User: An asparagine on a target loop lies among the side chains of two helices of my 88-residue minibinder. The target is a subtilisin inhibitor domain-containing protein from Amycolatopsis acidiphila.

Target sequence: MVVLPHAASAAEPEQALVHASPQNDCKLNVRAGADVGSTLLATLSCTNYTTCVSATDVPCGPYATGGVYTCVGSDGKQLTDNRWAEVAWRAPQKSYVAVGCAVFRA

Starting binder: SKLKKLIKALMKLIGKESPDKYAKEIVNELKKEYLEKGKVSRAKAIQMTHELLQDAKEAKKSKKDKAFIEKLIEAVTKRIEKWFKENQ

In silico complex, binder last:
Amino acid sequence: MVVLPHAASAAEPEQALVHASPQNDCKLNVRAGADVGSTLLATLSCTNYTTCVSATDVPCGPYATGGVYTCVGSDGKQLTDNRWAEVAWRAPQKSYVAVGCAVFRA
Amino acid sequence: SKLKKLIKALMKLIGKESPDKYAKEIVNELKKEYLEKGKVSRAKAIQMTHELLQDAKEAKKSKKDKAFIEKLIEAVTKRIEKWFKENQ
Repeated sequence: MVVLPHAASAAEPEQALVHASPQNDCKLNVRAGADVGSTLLATLSCTNYTTCVSATDVPCGPYATGGVYTCVGSDGKQLTDNRWAEVAWRAPQKSYVAVGCAVFRA
Repeated sequence: SKLKKLIKALMKLIGKESPDKYAKEIVNELKKEYLEKGKVSRAKAIQMTHELLQDAKEAKKSKKDKAFIEKLIEAVTKRIEKWFKENQ
């Protein structure tokens, strides 16, 4: 039997999901600006997600250059970086996560 | 919304049933209100339910209740993803 196509709308592109990494104690801060000093809006977990604003080939891209942060990167080593991604936490409020500290999944 | 009202009601009954049983109820309501109508993508369905459940978790003071809601979030996410895989 041929399985019929999907129930979801084909016109809607899918944004990536964003969550915390285990290497960072399953904590990922969502901030009102692209800077560690900006207002903390929420702390996501390894099980509590948000979505990227963009649906592009680069997960959550394009990135904004912002304040410098440190965390544990995907290779398990300390990362210092300044790239931030806009996420849709409580849109239309603008919010950002530190790219190098986040996990993106399809 | 009916989904928000359901979640609030279930949070008053936290611990009376398993996280998976509550996740089934939440996802059944999500299906009726949004998924079967084709109104939301997989990513949006996950984001909206996670925002509601994060609000519920932050309203709880006890570690036990917060841990229950963490398991509930996992169960809801798995059921949403299963629905999209099966209705692709």

How do they meet?

Expert: That asparagine is the target's Asn48. The binder's third and fourth helices cover its loop, with salt bridges to target Glu14, Arg90 and Arg105 nearby. All the structures here are predictions, and every gain or loss in binding is a computer model's judgment of them, not a measurement.

User: Binder Ile73, in the fourth helix, rests against target Asn48. What does Ile73Lys do?

Expert: The variant ranks lower than the start, and the model cannot place it reliably on the target. A charged, flexible side chain probably suits this packing position less well than a hydrophobic one.

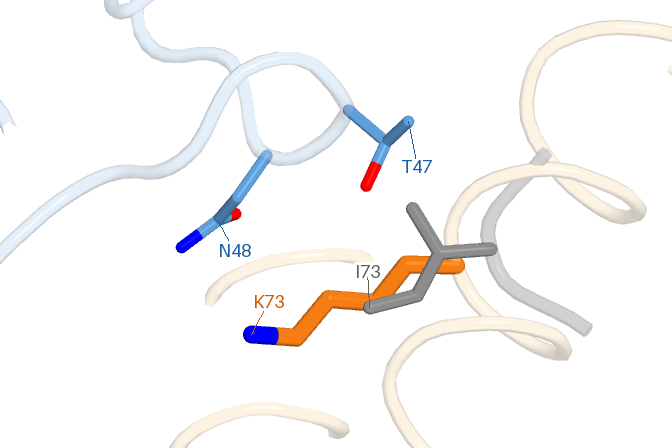
Ile73Lys near target Thr47 and Asn48, with the old side chain gray, the new one orange and target residues blue. The close-ups each come from a single predicted structure, whose polar contacts are dashed; only those that persist from model to model count as bonds in the text.

User: Binder Gln54, in the third helix, lies against target Asn48 and Trp89. What about Gln54His?

Expert: It is a large predicted gain and becomes the working design. Histidine keeps both neighbors, while binder Lys57 gains a hydrogen bond to target Asn48 and binder His50 loses one. A flat, rigid ring may fit between the asparagine and tryptophan better than a flexible amide.

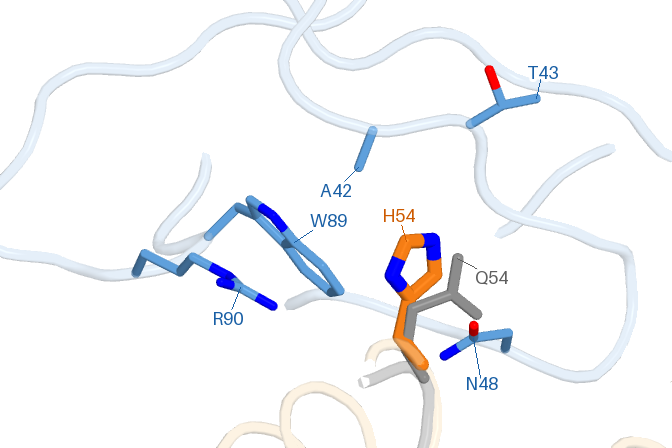
Gln54His with target Asn48, Trp89 and their neighbors.

User: Binder Ser41, in a loop, grazes target Glu14. Binder Glu51, in the third helix, lies against target Trp89 and Arg90 and hydrogen-bonds to the latter's backbone. How do Ser41Lys and Glu51Asp fare together?

Expert: They come out far behind the working design in the prediction. The lysine still only grazes the target, and the aspartate loses the backbone bond and most of the packing. Its shorter reach is a plausible cause, though neither change is tested alone.

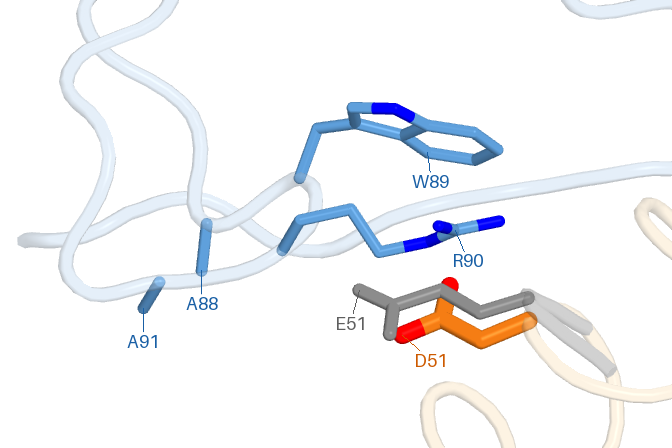
Glu51Asp beside target Trp89 and Arg90.

User: And Ala43Glu? This third-helix alanine touches target Gln15 and Thr51, and its backbone hydrogen-bonds to target Glu14.

Expert: The variant is much less likely to bind, by the model, and has no dependable bound arrangement. Glutamate may crowd a tight spot while bringing negative charge near target Glu14.

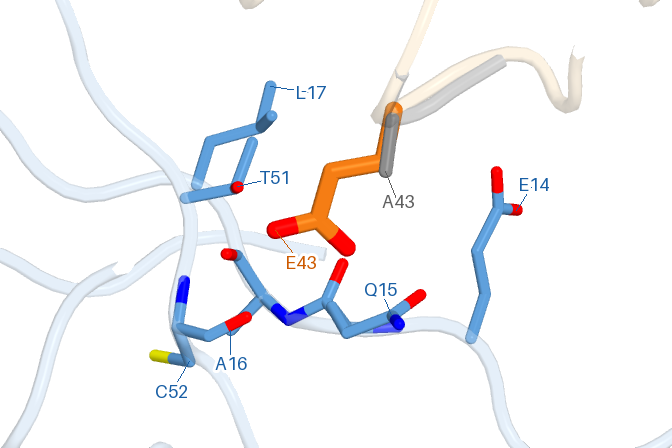
Ala43Glu overlaid on the earlier design's pose, near target Glu14, Gln15 and Thr51.

User: Binder Arg42, in the third helix, forms a salt bridge with target Glu14 but sits near the like charge of target Arg105, which pairs with binder Glu81 in the fourth. What of Arg42Glu with Glu81Asp?

Expert: That is a large predicted loss, leaving the binder's placement uncertain. Reversing the charge could repel target Glu14, and the shorter acid could fall short of target Arg105, but the effects cannot be separated.

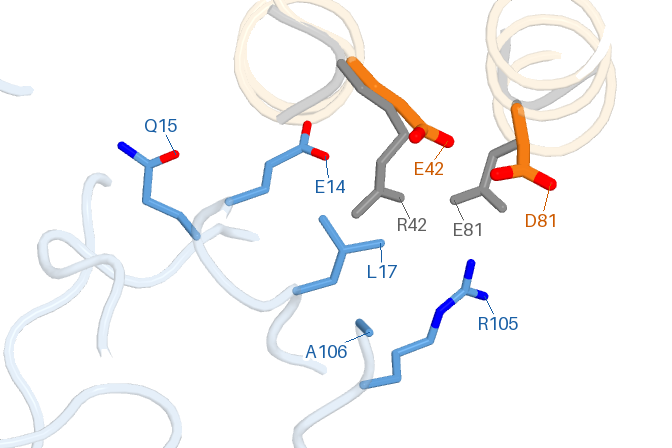
Arg42Glu and Glu81Asp overlaid on the earlier pose, near target Glu14 and Arg105.

User: Binder Glu70, in the fourth helix, hydrogen-bonds to target Ser45 and Thr47. How does Glu70Asp compare?

Expert: It is a poorer predicted binder. Aspartate loses those bonds and only brushes target Thr47, and binder Gln47 shifts its contacts too. Since the charge is unchanged, length seems to matter here.

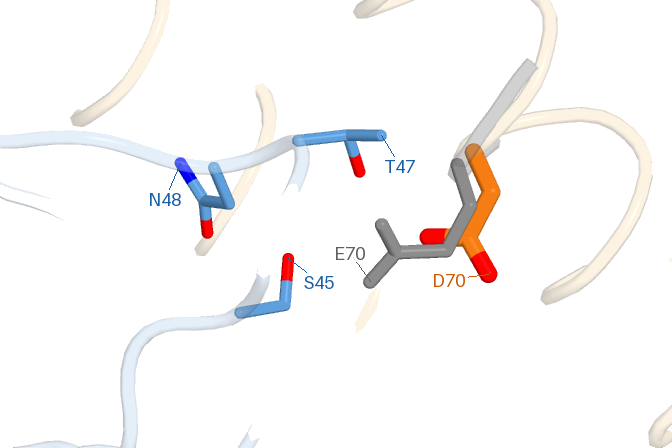
Glu70Asp beside target Ser45, Thr47 and Asn48.

User: Binder Gln47, in the third helix, hydrogen-bonds to target Thr50 and Thr51. What happens with Gln47Asn?

Expert: It comes out ahead in the prediction and joins His54 in the working design. Asparagine bonds to target Thr50 and the backbones of target Thr51 and Ala88, nestling against those last two. The shorter amide may fit more snugly while still donating and accepting hydrogen bonds.

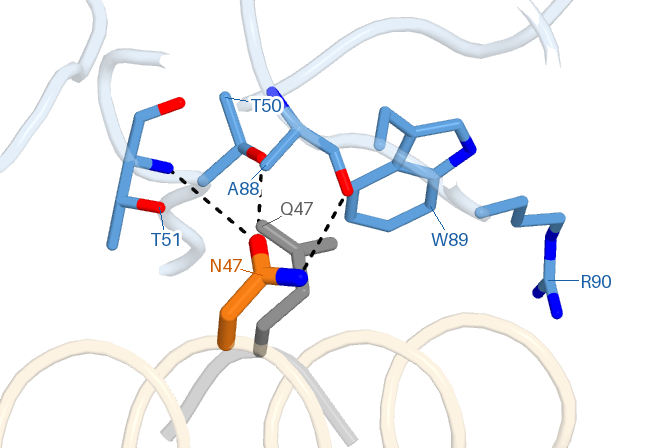
Gln47Asn among target Thr50, Thr51 and Ala88.

User: What about Gly38Ala with Glu70Tyr? The binder's loop glycine has no lasting target contact, and its glutamate bonds to target Ser45 and Thr47.

Expert: The pair ranks far lower, and no trustworthy complex emerges. Tyrosine may be too bulky to reproduce those bonds, or alanine may strain the loop; either could be responsible.

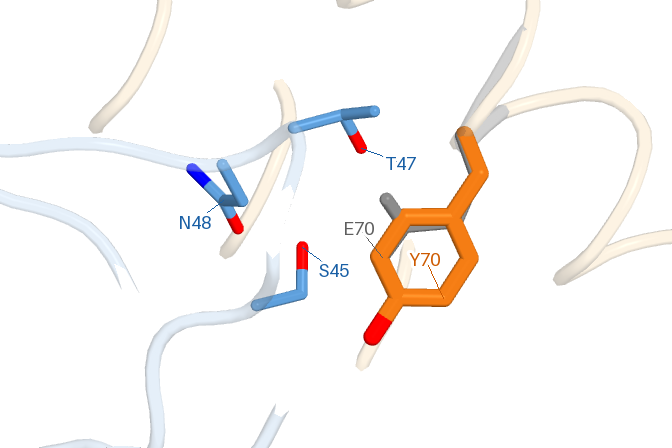
Glu70Tyr overlaid on the earlier pose, near target Ser45 and Thr47.

User: Binder His50, in the third helix, lies against target Asn48 and Tyr49 and bonds to the latter's backbone. Binder His54 now touches target Ala42, Asn48 and Trp89 and bonds to the backbone of target Thr43. What do His50Asn and His54Gln do together?

Expert: They give a large predicted loss. Binder Asn50 keeps the bond to the tyrosine's backbone but not the packing, and binder Gln54 merely skims target Asn48. Looser packing may be the cause, though this variant cannot apportion it.

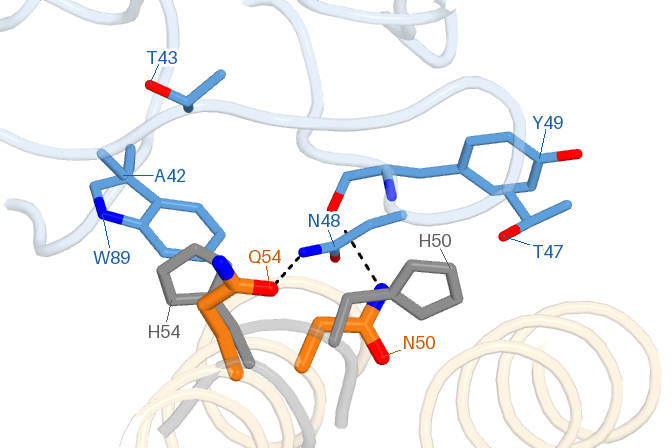
His50Asn and His54Gln near target Thr43, Asn48, Tyr49 and Trp89.

User: And His54Gln alone, starting from those same contacts?

Expert: It ranks far lower as well. Glutamine touches target Asn48 and Trp89 but misses Ala42 and the Thr43 backbone. This change alone is enough for a large predicted loss, which supports the idea that the ring's shape and hydrogen bonding suit this spot.

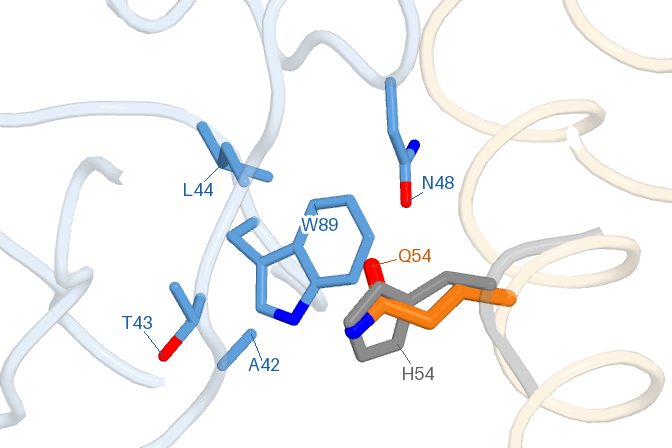
His54Gln among target Ala42, Thr43, Asn48 and Trp89.

User: Suppose that histidine, beside target Asn48 and Trp89, changes by His54Thr, along with Lys39Thr at a binder loop position lacking steady target contact?

Expert: The variant is a much poorer predicted binder, with no reliable docking. Threonine is probably too short to replace the ring, although the loop change may contribute.

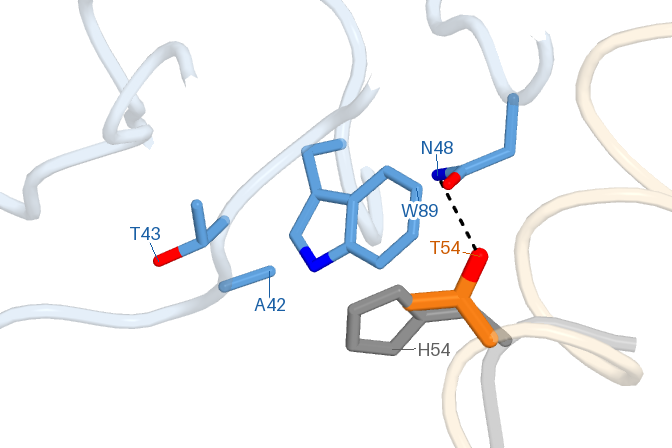
His54Thr with target Ala42, Thr43, Asn48 and Trp89.

User: Binder Glu74, in the fourth helix, leans on target Thr47. What does Glu74Arg give?

Expert: A large predicted loss, and the model is unsure where the binder sits. The longer, oppositely charged side chain may disturb how this helix meets the target loop.

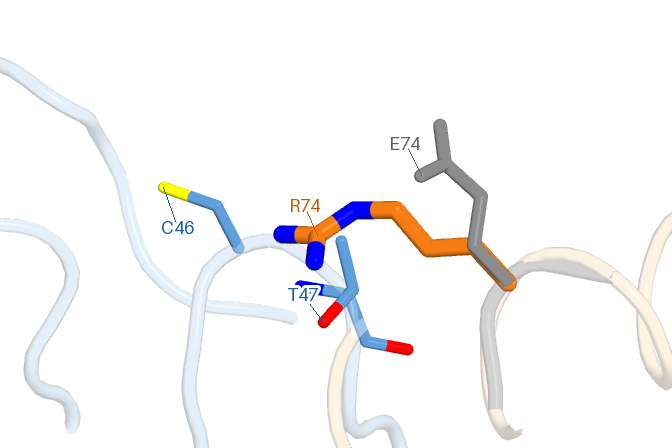
Glu74Arg overlaid on the earlier pose, near target Cys46 and Thr47.

User: Binder His50 has both packing and hydrogen bonds with target Asn48 and Tyr49. How about His50Phe?

Expert: It falls far behind in the prediction. Phenylalanine touches target Leu44, Asn48, Tyr49 and Trp89, but the hydrogen bonds vanish, and binder Ile46 leaves target Leu17. Broader packing apparently does not make up for losing a polar partner for the target's backbone.

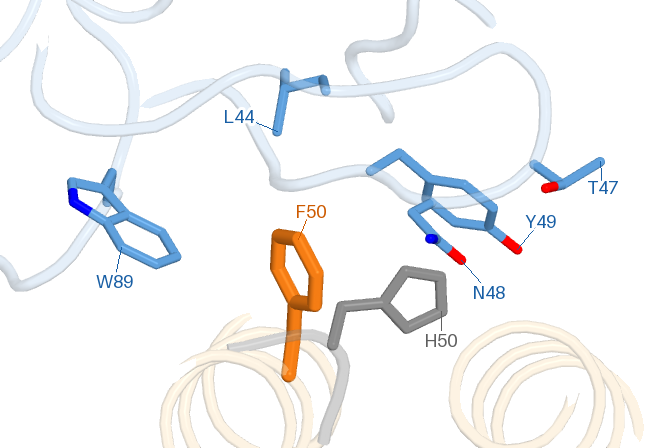
His50Phe among target Leu44, Asn48, Tyr49 and Trp89.

User: Binder Asn47 bonds to target Thr50, Thr51 and Ala88, and binder Glu81 pairs with target Arg105. What about Asn47Asp plus Glu81Thr?

Expert: The variant ranks about level, so the working design stays. Aspartate bonds to both target threonines, while binder Thr81 has no steady partner. The salt bridge may be dispensable, or one change may offset the other.

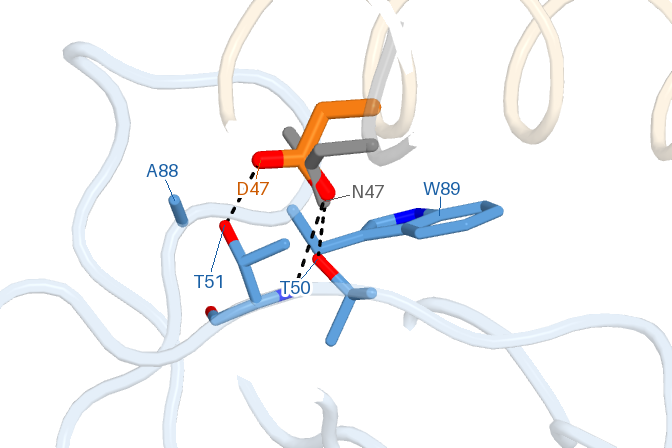
Asn47Asp beside target Thr50, Thr51 and Ala88.

User: Binder Lys39 makes no consistent target contact from its loop. What does Lys39Tyr do?

Expert: It makes the design far less likely to bind, by the model, which finds no convincing placement. The interface contacts do not explain this.

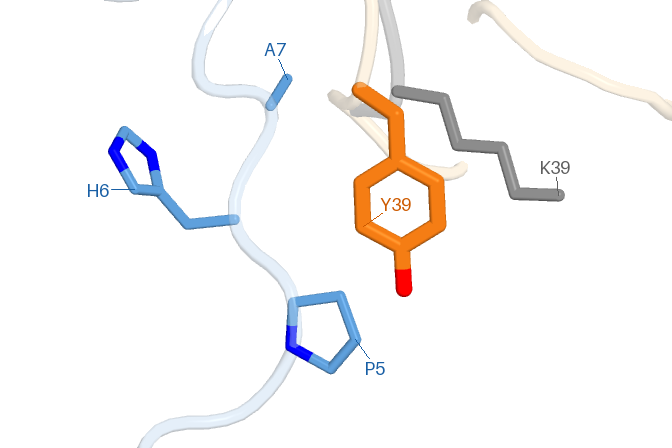
Lys39Tyr overlaid on the earlier pose, with target Pro5, His6 and Ala7.

User: What about Glu70Thr, at the binder glutamate that bonds to target Ser45 and Thr47?

Expert: It ranks far lower, without a well-defined complex. Threonine lacks both the reach and the charge. Taken with the aspartate and tyrosine variants, this suggests the site favors a long, flexible acid.

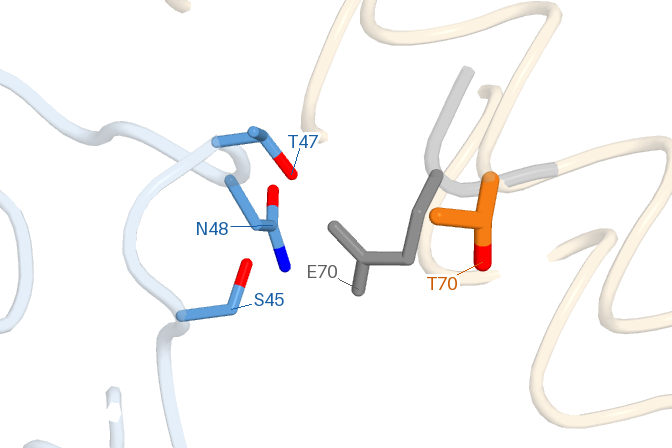
Glu70Thr near target Ser45, Thr47 and Asn48.

User: Binder His50 meets target Asn48 and Tyr49, and binder Ile73 touches that same asparagine. How do His50Asn and Ile73Phe fare together?

Expert: They make a better predicted binder, which becomes the working design. Binder Asn50 hydrogen-bonds to target Asn48 and the Tyr49 backbone, and binder Phe73 covers target Thr47 as well as Asn48. Binder Lys57 loses its bond to that asparagine. A compact polar residue and a broader hydrophobic one may complement each other around the loop, but neither can be credited alone.

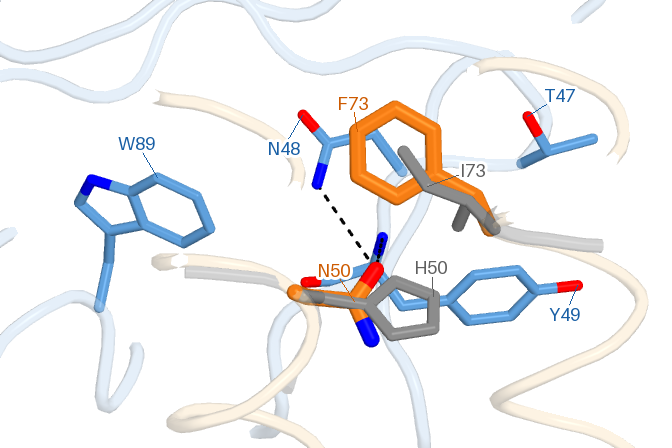
His50Asn and Ile73Phe around target Thr47, Asn48 and Tyr49.

User: With binder Asn50 bonded to target Asn48 and Tyr49, what does Asn50Tyr do?

Expert: It brings a large predicted loss. Tyrosine rests against both residues without those bonds, and binder Glu81 loses its salt bridge to target Arg105. As with phenylalanine, a large aromatic ring seems unable to supply the hydrogen bonds this position needs.

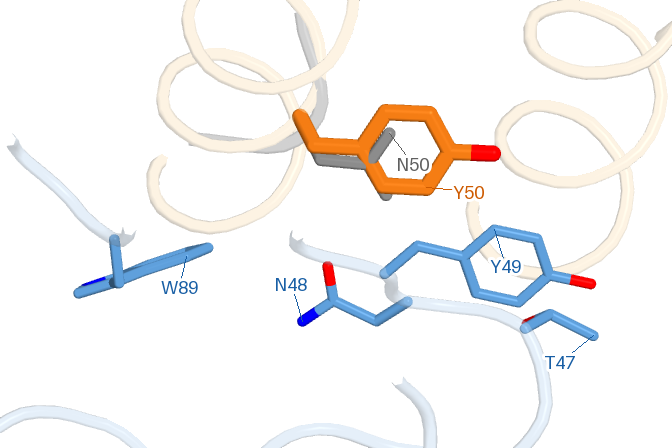
Asn50Tyr beside target Asn48, Tyr49 and Trp89.

User: Which design is best overall?

Expert: The one carrying Gln47Asn, His50Asn, Gln54His and Ile73Phe. It ranks far above the start, and its interface is predicted with confidence.

Its sequence: SKLKKLIKALMKLIGKESPDKYAKEIVNELKKEYLEKGKVSRAKAINMTNELLHDAKEAKKSKKDKAFIEKLFEAVTKRIEKWFKENQ

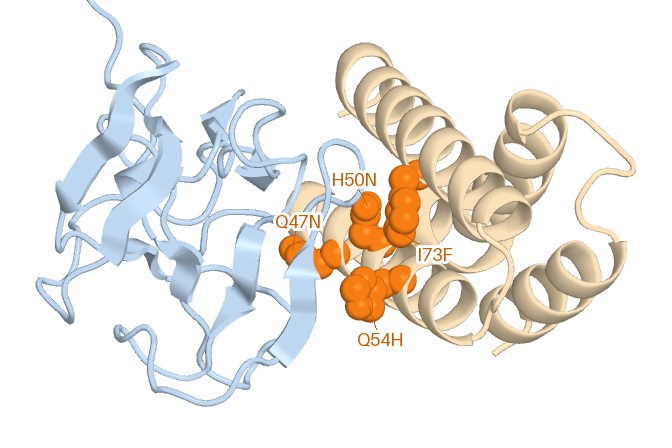
The whole final complex, with the target pale blue, the binder pale orange and side chains that differ from the start as orange spheres.

User: What does this target want from a binder?

Expert: The predictions favor a close, largely polar fit around the target loop from Ser45 to Thr51. On the binder's third helix, the clearest preference is histidine at 54, against target Asn48 and Trp89. Compact hydrogen-bonding side chains suit binder positions 47 and 50, with asparagine at 50 favored in company with phenylalanine at 73. On the fourth helix, that phenylalanine covers target Thr47 and Asn48, and position 70 needs glutamate's reach to target Ser45 and Thr47.

Around this center, the predictions favor keeping binder Ala43 small and Glu74 in place. Binder Arg42 facing target Glu14, and binder Glu51 against target Trp89 and Arg90, also look worth keeping, though that evidence comes from paired changes.

They disfavor shortening binder Glu70, phenylalanine or tyrosine at 50, glutamate at 43, lysine at 73 and arginine at 74. Even the binder loop around Lys39 calls for caution, despite having no steady contact with the target there.